User: The target is a SnoaL-like domain-containing protein: MAEHNKIILEKANAAVTAGDYEAFLSFCTENTRWVFVGDRILQGKDAVREYMSVTYLEPPKFRVEHFIAEGDFVTAIGSISMKDADGEMKAYAYCDVWRFQEGKMAELKAFVIEVDAMS
The starting nanobody, numbered sequentially, is: QWQLVESGGGLVQAGGSLRLSCTASGFTFSKYLMAWYRQTAGNEREWVAFIRNDGKILYAKSVKGRFTISRDNAKNTVYLQMNSLKPEDTAVYYCATRKPGSIIPSKIHWGQGTPVTVSS

Modelled complex:
Amino acid sequence: MAEHNKIILEKANAAVTAGDYEAFLSFCTENTRWVFVGDRILQGKDAVREYMSVTYLEPPKFRVEHFIAEGDFVTAIGSISMKDADGEMKAYAYCDVWRFQEGKMAELKAFVIEVDAMS
Amino acid sequence: QWQLVESGGGLVQAGGSLRLSCTASGFTFSKYLMAWYRQTAGNEREWVAFIRNDGKILYAKSVKGRFTISRDNAKNTVYLQMNSLKPEDTAVYYCATRKPGSIIPSKIHWGQGTPVTVSS
């Protein structure tokens, strides 16, 4: 199990939860590439910074159900909740496949689905 | 009907200034993020600046310190004050809007664009 990369991802997620998005970006490579499957690609830290600033009106709350680590990859499966522009809490299920390069987050392939918060 | 109408573009000499305006209708302006993008021929649109509905502002590195974005919710208008203009700022400038606060990226609504030419 690639314990080092998993620990780095946990630290990076903690930075997002704390609202310290520059600290999160410090764990990424300069040319980090994020693929939202079925949607769009974010290339480089500036694109990611813009995305996080548009998306997170306040720091999101993560709940990680599983980490699966092998080689340079760490997959995180779980849920995210956050407030939308109307003040309503929204819930999402996600599967994030991270590829690490020399201890930095180089690529993300994200599968994200909005779910009912109360069912 | 969503409408975004840009104005204020034109020809200016390097070192000069321009102020762009974008007037919006067909949605609740105060709930939406407003942004400026620009595009040169043969390239994809490049983000320039945004101002969120809660007042948070972010600038692209290439314009930070020279450009200022602001909004007037009473007039449904967003502004881009462009100072110390350089020839590389030459582009068609687009007003854009989207709803913030969604992990799945929200649809972007675009204006028609206003051309800006900065001569050396």

Advisor: Every structure and outcome here reflects a computational prediction of the interface, not a laboratory measurement.

User: What does P100A/P105K do in the binder's CDR3?

Advisor: P100 rests against target V54, L57 and A85, and P105 against target D39 and R40. Predicted binding is about unchanged, so the starting design remains the parent. A100 keeps only V54, while the K105 backbone hydrogen-bonds to D39. Gains and losses may cancel.

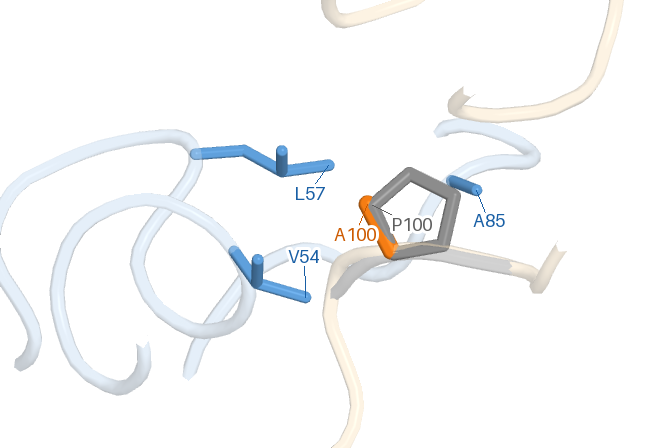
P100A near target V54, L57 and A85, with the old side chain gray, the new one orange and target residues blue. Each close-up shows one of several predicted models, with close polar atoms joined by dashes; some don't hold up in repeat predictions, and the text doesn't count them.

User: What about F50L/I104L/P105K?

Advisor: F50 in CDR2 contacts target helix residues E50, S53 and V54; I104 meets target Y92, and P105 target D39 and R40. This variant outperforms the parent in silico and replaces it. K105 hydrogen-bonds to target D39 through both backbone and side chain, and L104 shifts to target V112. The smaller L50 may let binder Y37 form its new hydrogen bond to target E50, though no substitution is isolated.

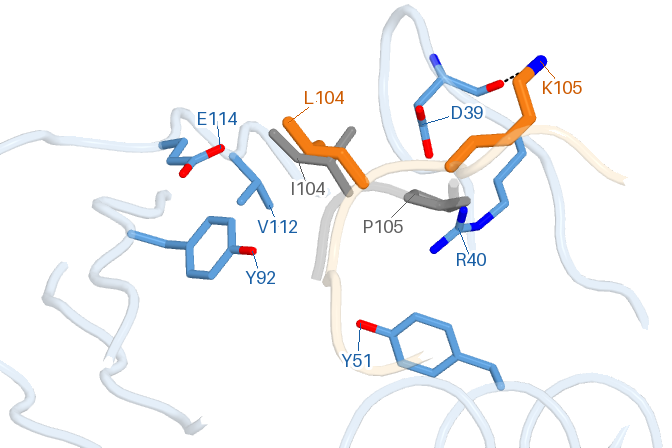
P105K and I104L near target D39, R40, Y92 and V112.

User: And R98K/P100A in CDR3?

Advisor: R98 forms a salt bridge with target E50 and touches V54; P100 contacts target V54, L57 and A85. The variant is predicted to bind more tightly and becomes the parent. K98 preserves arginine's interactions and A100 loses A85, so the contacts leave the gain unexplained.

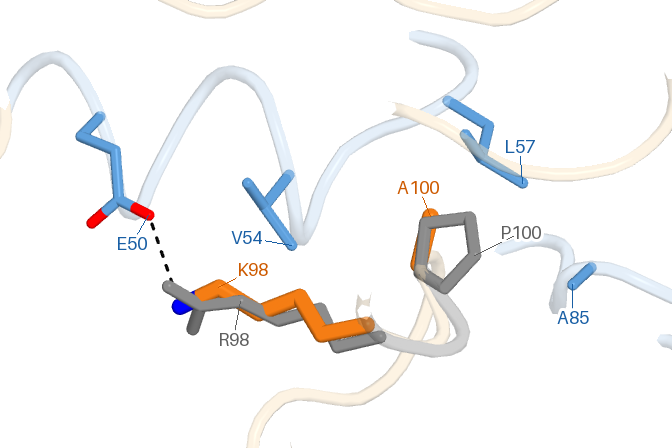
R98K/P100A near target E50, V54, L57 and A85.

User: How does S106P fare?

Advisor: S106 in CDR3 has no consistent target partner. The prediction hardly moves, and the parent stays. Proline grazes target R40, while a hydrogen bond gained by binder L104 may offset one lost by binder K105.

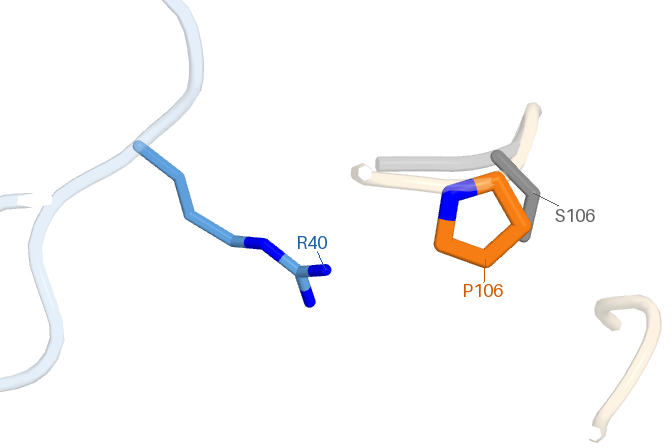
S106P beside target R40.

User: What happens with S102A?

Advisor: S102 in CDR3 hydrogen-bonds through its backbone to target T55. Alanine underperforms in silico and is dropped. That bond survives, but binder A100 loses target V54, and binder I103 loses its hydrogen bond to target Y92. The hydroxyl may help shape the loop.

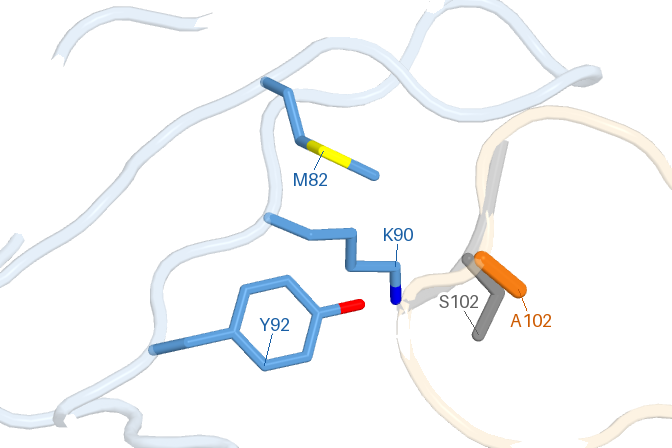
S102A near target M82, K90 and Y92.

User: What about R52L/K98L/I103T?

Advisor: R52 in CDR2 hydrogen-bonds to the target backbone at S53, Y56 and L57. K98 pairs with target E50, and I103 in CDR3 nestles among target residues including I80, M82 and Y92. Predicted binding is far weaker, so the parent stays. No reliable bound arrangement emerges. Removing two charges and a hydrophobic side chain could each contribute.

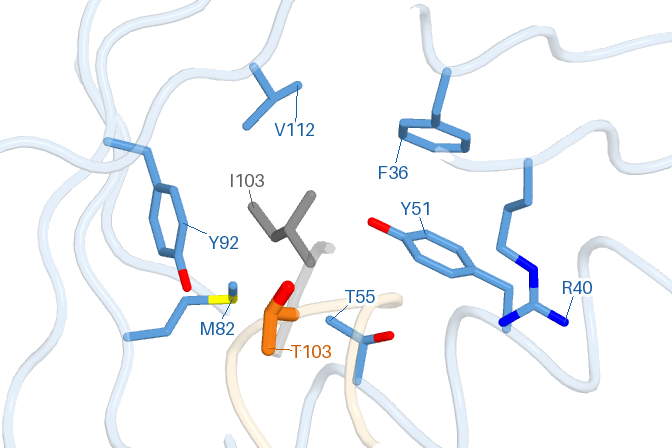
I103T near target F36, M82, Y92 and V112.

User: And L58S in CDR2?

Advisor: L58 leans against target R49. Serine outperforms it in silico by a wide margin and is carried forward. S58 hydrogen-bonds to target S53, suggesting that a small polar side chain suits this polar stretch of helix.

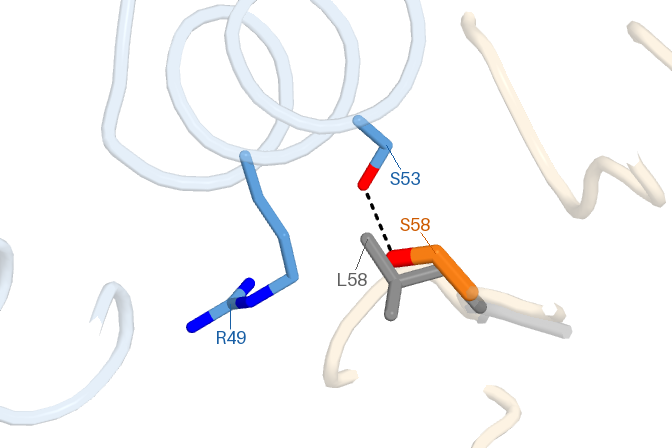
L58S near target R49 and S53.

User: What does A100P/L104G do?

Advisor: A100 now only brushes target V54, L57 and A85, while L104 contacts target D39. The pair is predicted to bind more weakly and is not kept. P100 meets L57 and A85, and the G104 backbone bonds to target R40. However, binder S102 loses target T55 and binder I103 loses target F36 and I80, perhaps because altered flexibility shifts the loop.

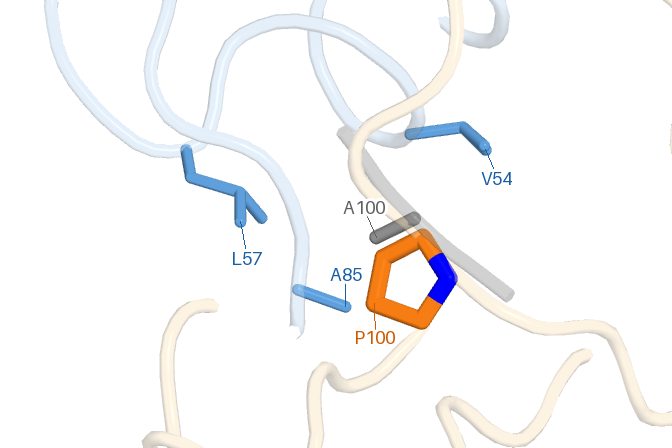
A100P near target V54, L57 and A85.

User: How about R52M/G101Y?

Advisor: R52 bonds to the target backbone at S53, Y56 and L57; G101 in CDR3 shares a backbone hydrogen bond with target V54. The variant greatly underperforms in silico, leaving the parent in place. M52 touches V54 but cannot replace arginine's hydrogen bonds. Y101 keeps its bond and adds contacts, including target D84 and A85, yet binder K99 loses its salt bridge to target D86. Lost bonds and added bulk may both matter.

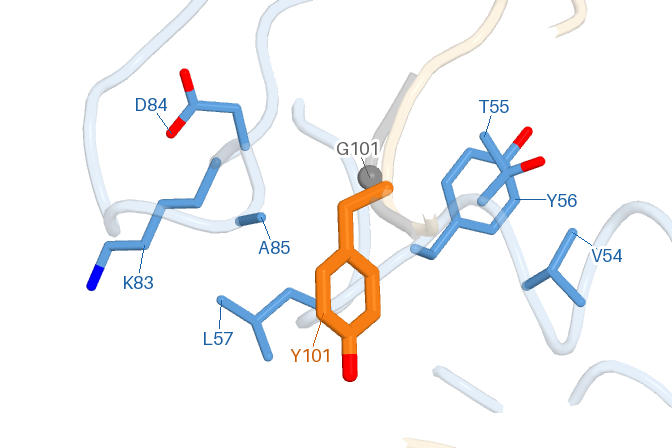
G101Y near target V54, Y56, L57, D84 and A85.

User: What comes of I103P/L104P?

Advisor: I103 contacts target F36, I80, M82 and Y92 and bonds to R40; L104 touches target D39. The computed result is roughly a tie, so the parent stays. P103 merely skims Y92, but P104 engages target R40 and Y51, and binder S102 finds target M82, K83 and Y92. This rearrangement may compensate.

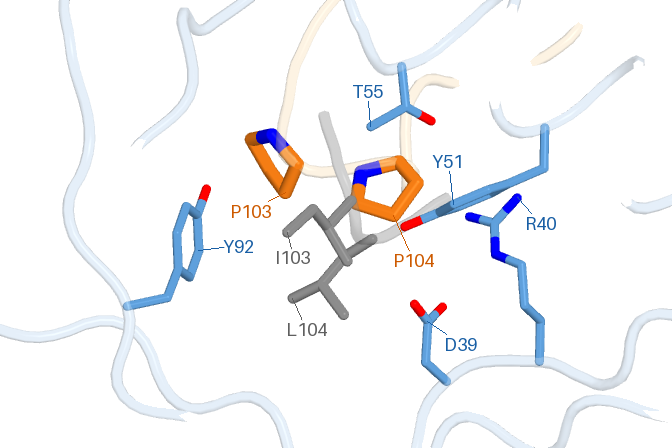
I103P/L104P near target D39, R40, Y51 and Y92, with the old binder overlaid on the new pose.

User: And G101H/L104D?

Advisor: G101 bonds to the backbone of target V54, and L104 lies against target D39. Much weaker binding is predicted, and both substitutions are discarded. H101 reaches target L57, D84 and A85 but loses the V54 bond. D104 bonds to target R40 through its backbone yet sits near target E114. Charge repulsion and loop displacement are plausible causes, as binder I103 also loses target I80 and M82.

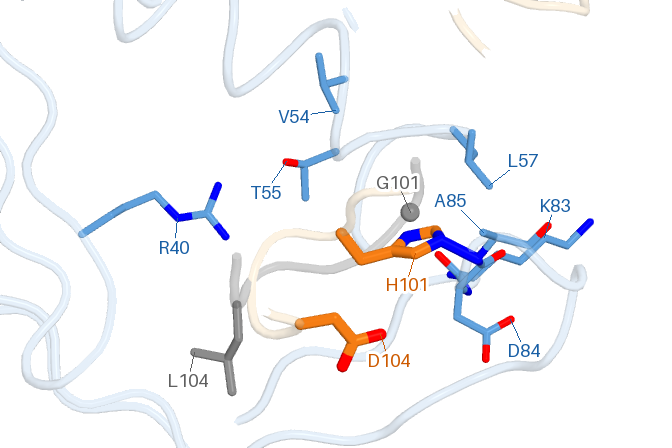
G101H/L104D near target R40, V54, L57, D84 and A85.

User: What does S102T do?

Advisor: The S102 backbone bonds to target T55. Threonine performs about equally in silico, and the parent keeps serine. The bond persists, and the contrast with alanine fits a role for the hydroxyl.

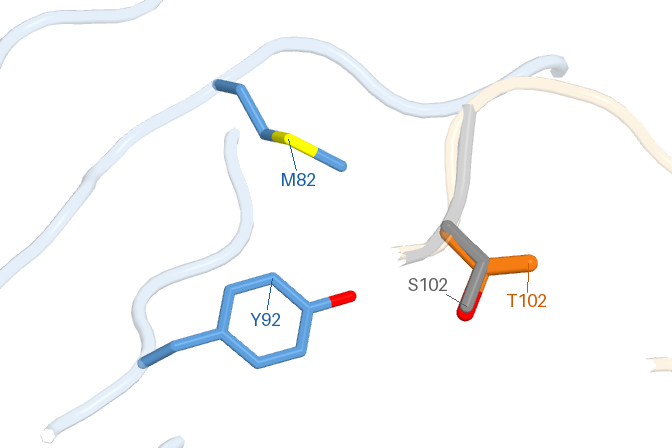
S102T near target M82 and Y92.

User: How does Y59F/L104V compare?

Advisor: Y59 in CDR2 grazes target R49, and L104 contacts target D39. Modelled binding stays level, so neither is adopted. F59 remains peripheral and V104 lightly touches target D39 and R40, suggesting that little depends on the trimmed atoms.

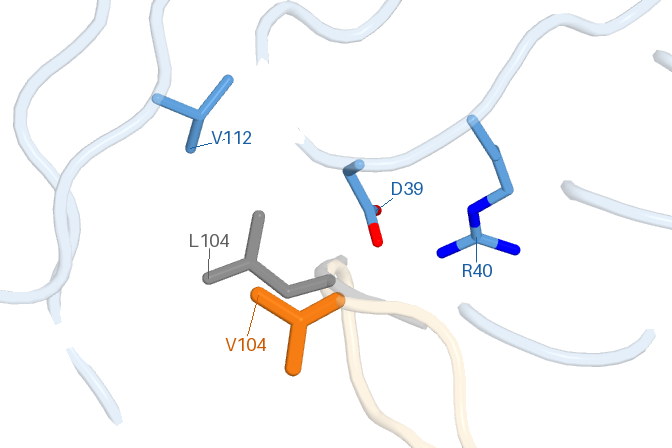
L104V near target D39, R40 and V112.

User: What about K105E/I108F in CDR3?

Advisor: K105 hydrogen-bonds to target D39 and lies along R40; I108 has no regular partner. This pair underperforms heavily in silico and is dropped. E105 gains a salt bridge with R40 but loses the side-chain bond to D39. F108 brushes target E50, whose salt bridge with binder K98 disappears. These losses may outweigh the new charge pair.

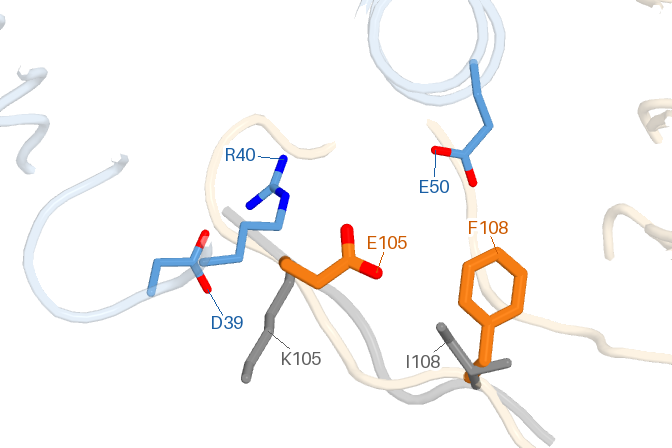
K105E/I108F near target D39, R40 and E50.

User: And K98E?

Advisor: K98 pairs with target E50 and touches V54. The variant is predicted to bind more weakly, so lysine stays. E98 still touches V54 but puts a negative charge beside E50, probably turning attraction into repulsion.

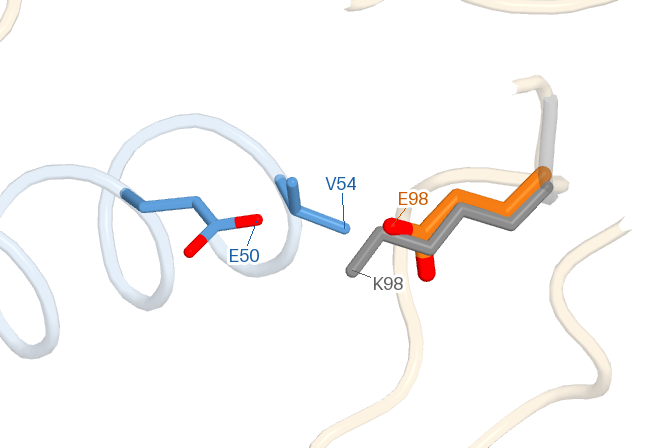
K98E near target E50 and V54.

User: What does S106P do on the current parent?

Advisor: S106 still lacks a stable target contact. This trial shows no clear predicted change, and the parent stands. Proline skims target R40, while binder K105 loses some contact with target D39, apparently at little cost.

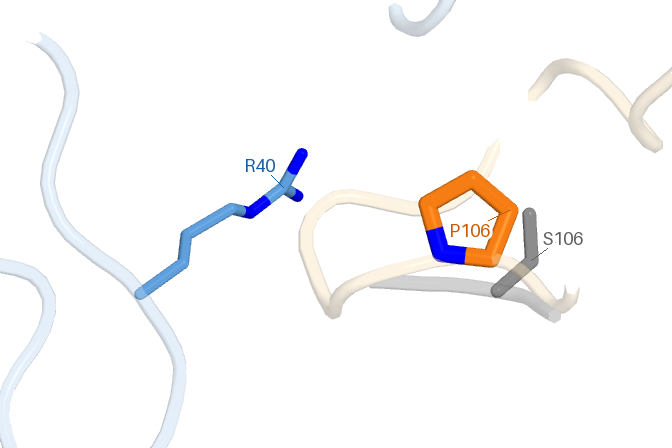
S106P next to target R40.

User: Which design is best overall, and what does this target want?

Advisor: The best carries F50L/L58S/R98K/P100A/I104L/P105K and is predicted to bind far more tightly than the start: QWQLVESGGGLVQAGGSLRLSCTASGFTFSKYLMAWYRQTAGNEREWVALIRNDGKISYAKSVKGRFTISRDNAKNTVYLQMNSLKPEDTAVYYCATKKAGSILKSKIHWGQGTPVTVSS

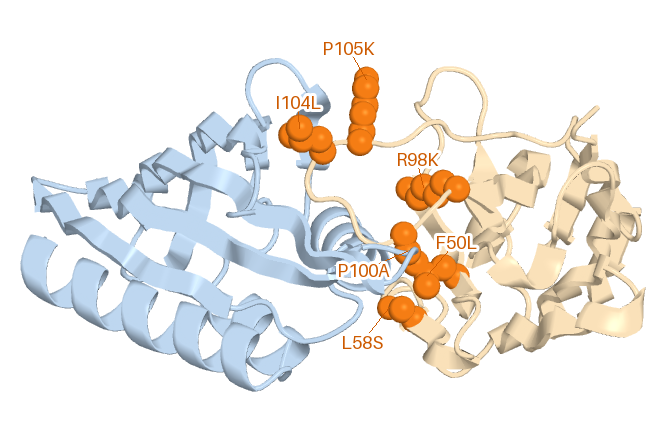
The final complex, with the target pale blue, the binder pale orange and substituted side chains as orange spheres.

Along the target helix, the predictions favor a small hydrogen-bonding residue at binder position 58 for target S53, and a positive charge at binder 98 for target E50. Single substitutions support both, as well as serine or threonine at binder 102.

Combined substitutions suggest, less firmly, keeping binder R52 for its bonds to the target backbone, a compact G101 beside target V54, and K105 against target D39. Binder I103 supplies hydrophobic contact with the target strands, although a rearranged loop with prolines at 103 and 104 does about as well. Binder Y37, W47 and L50 surround target E50, and binder K99 pairs with target D86.

The predictions disfavor a negative charge at binder 98, alanine at 102, and combinations that remove R52, put bulky rings at 101, or introduce acidic side chains at 104 or 105.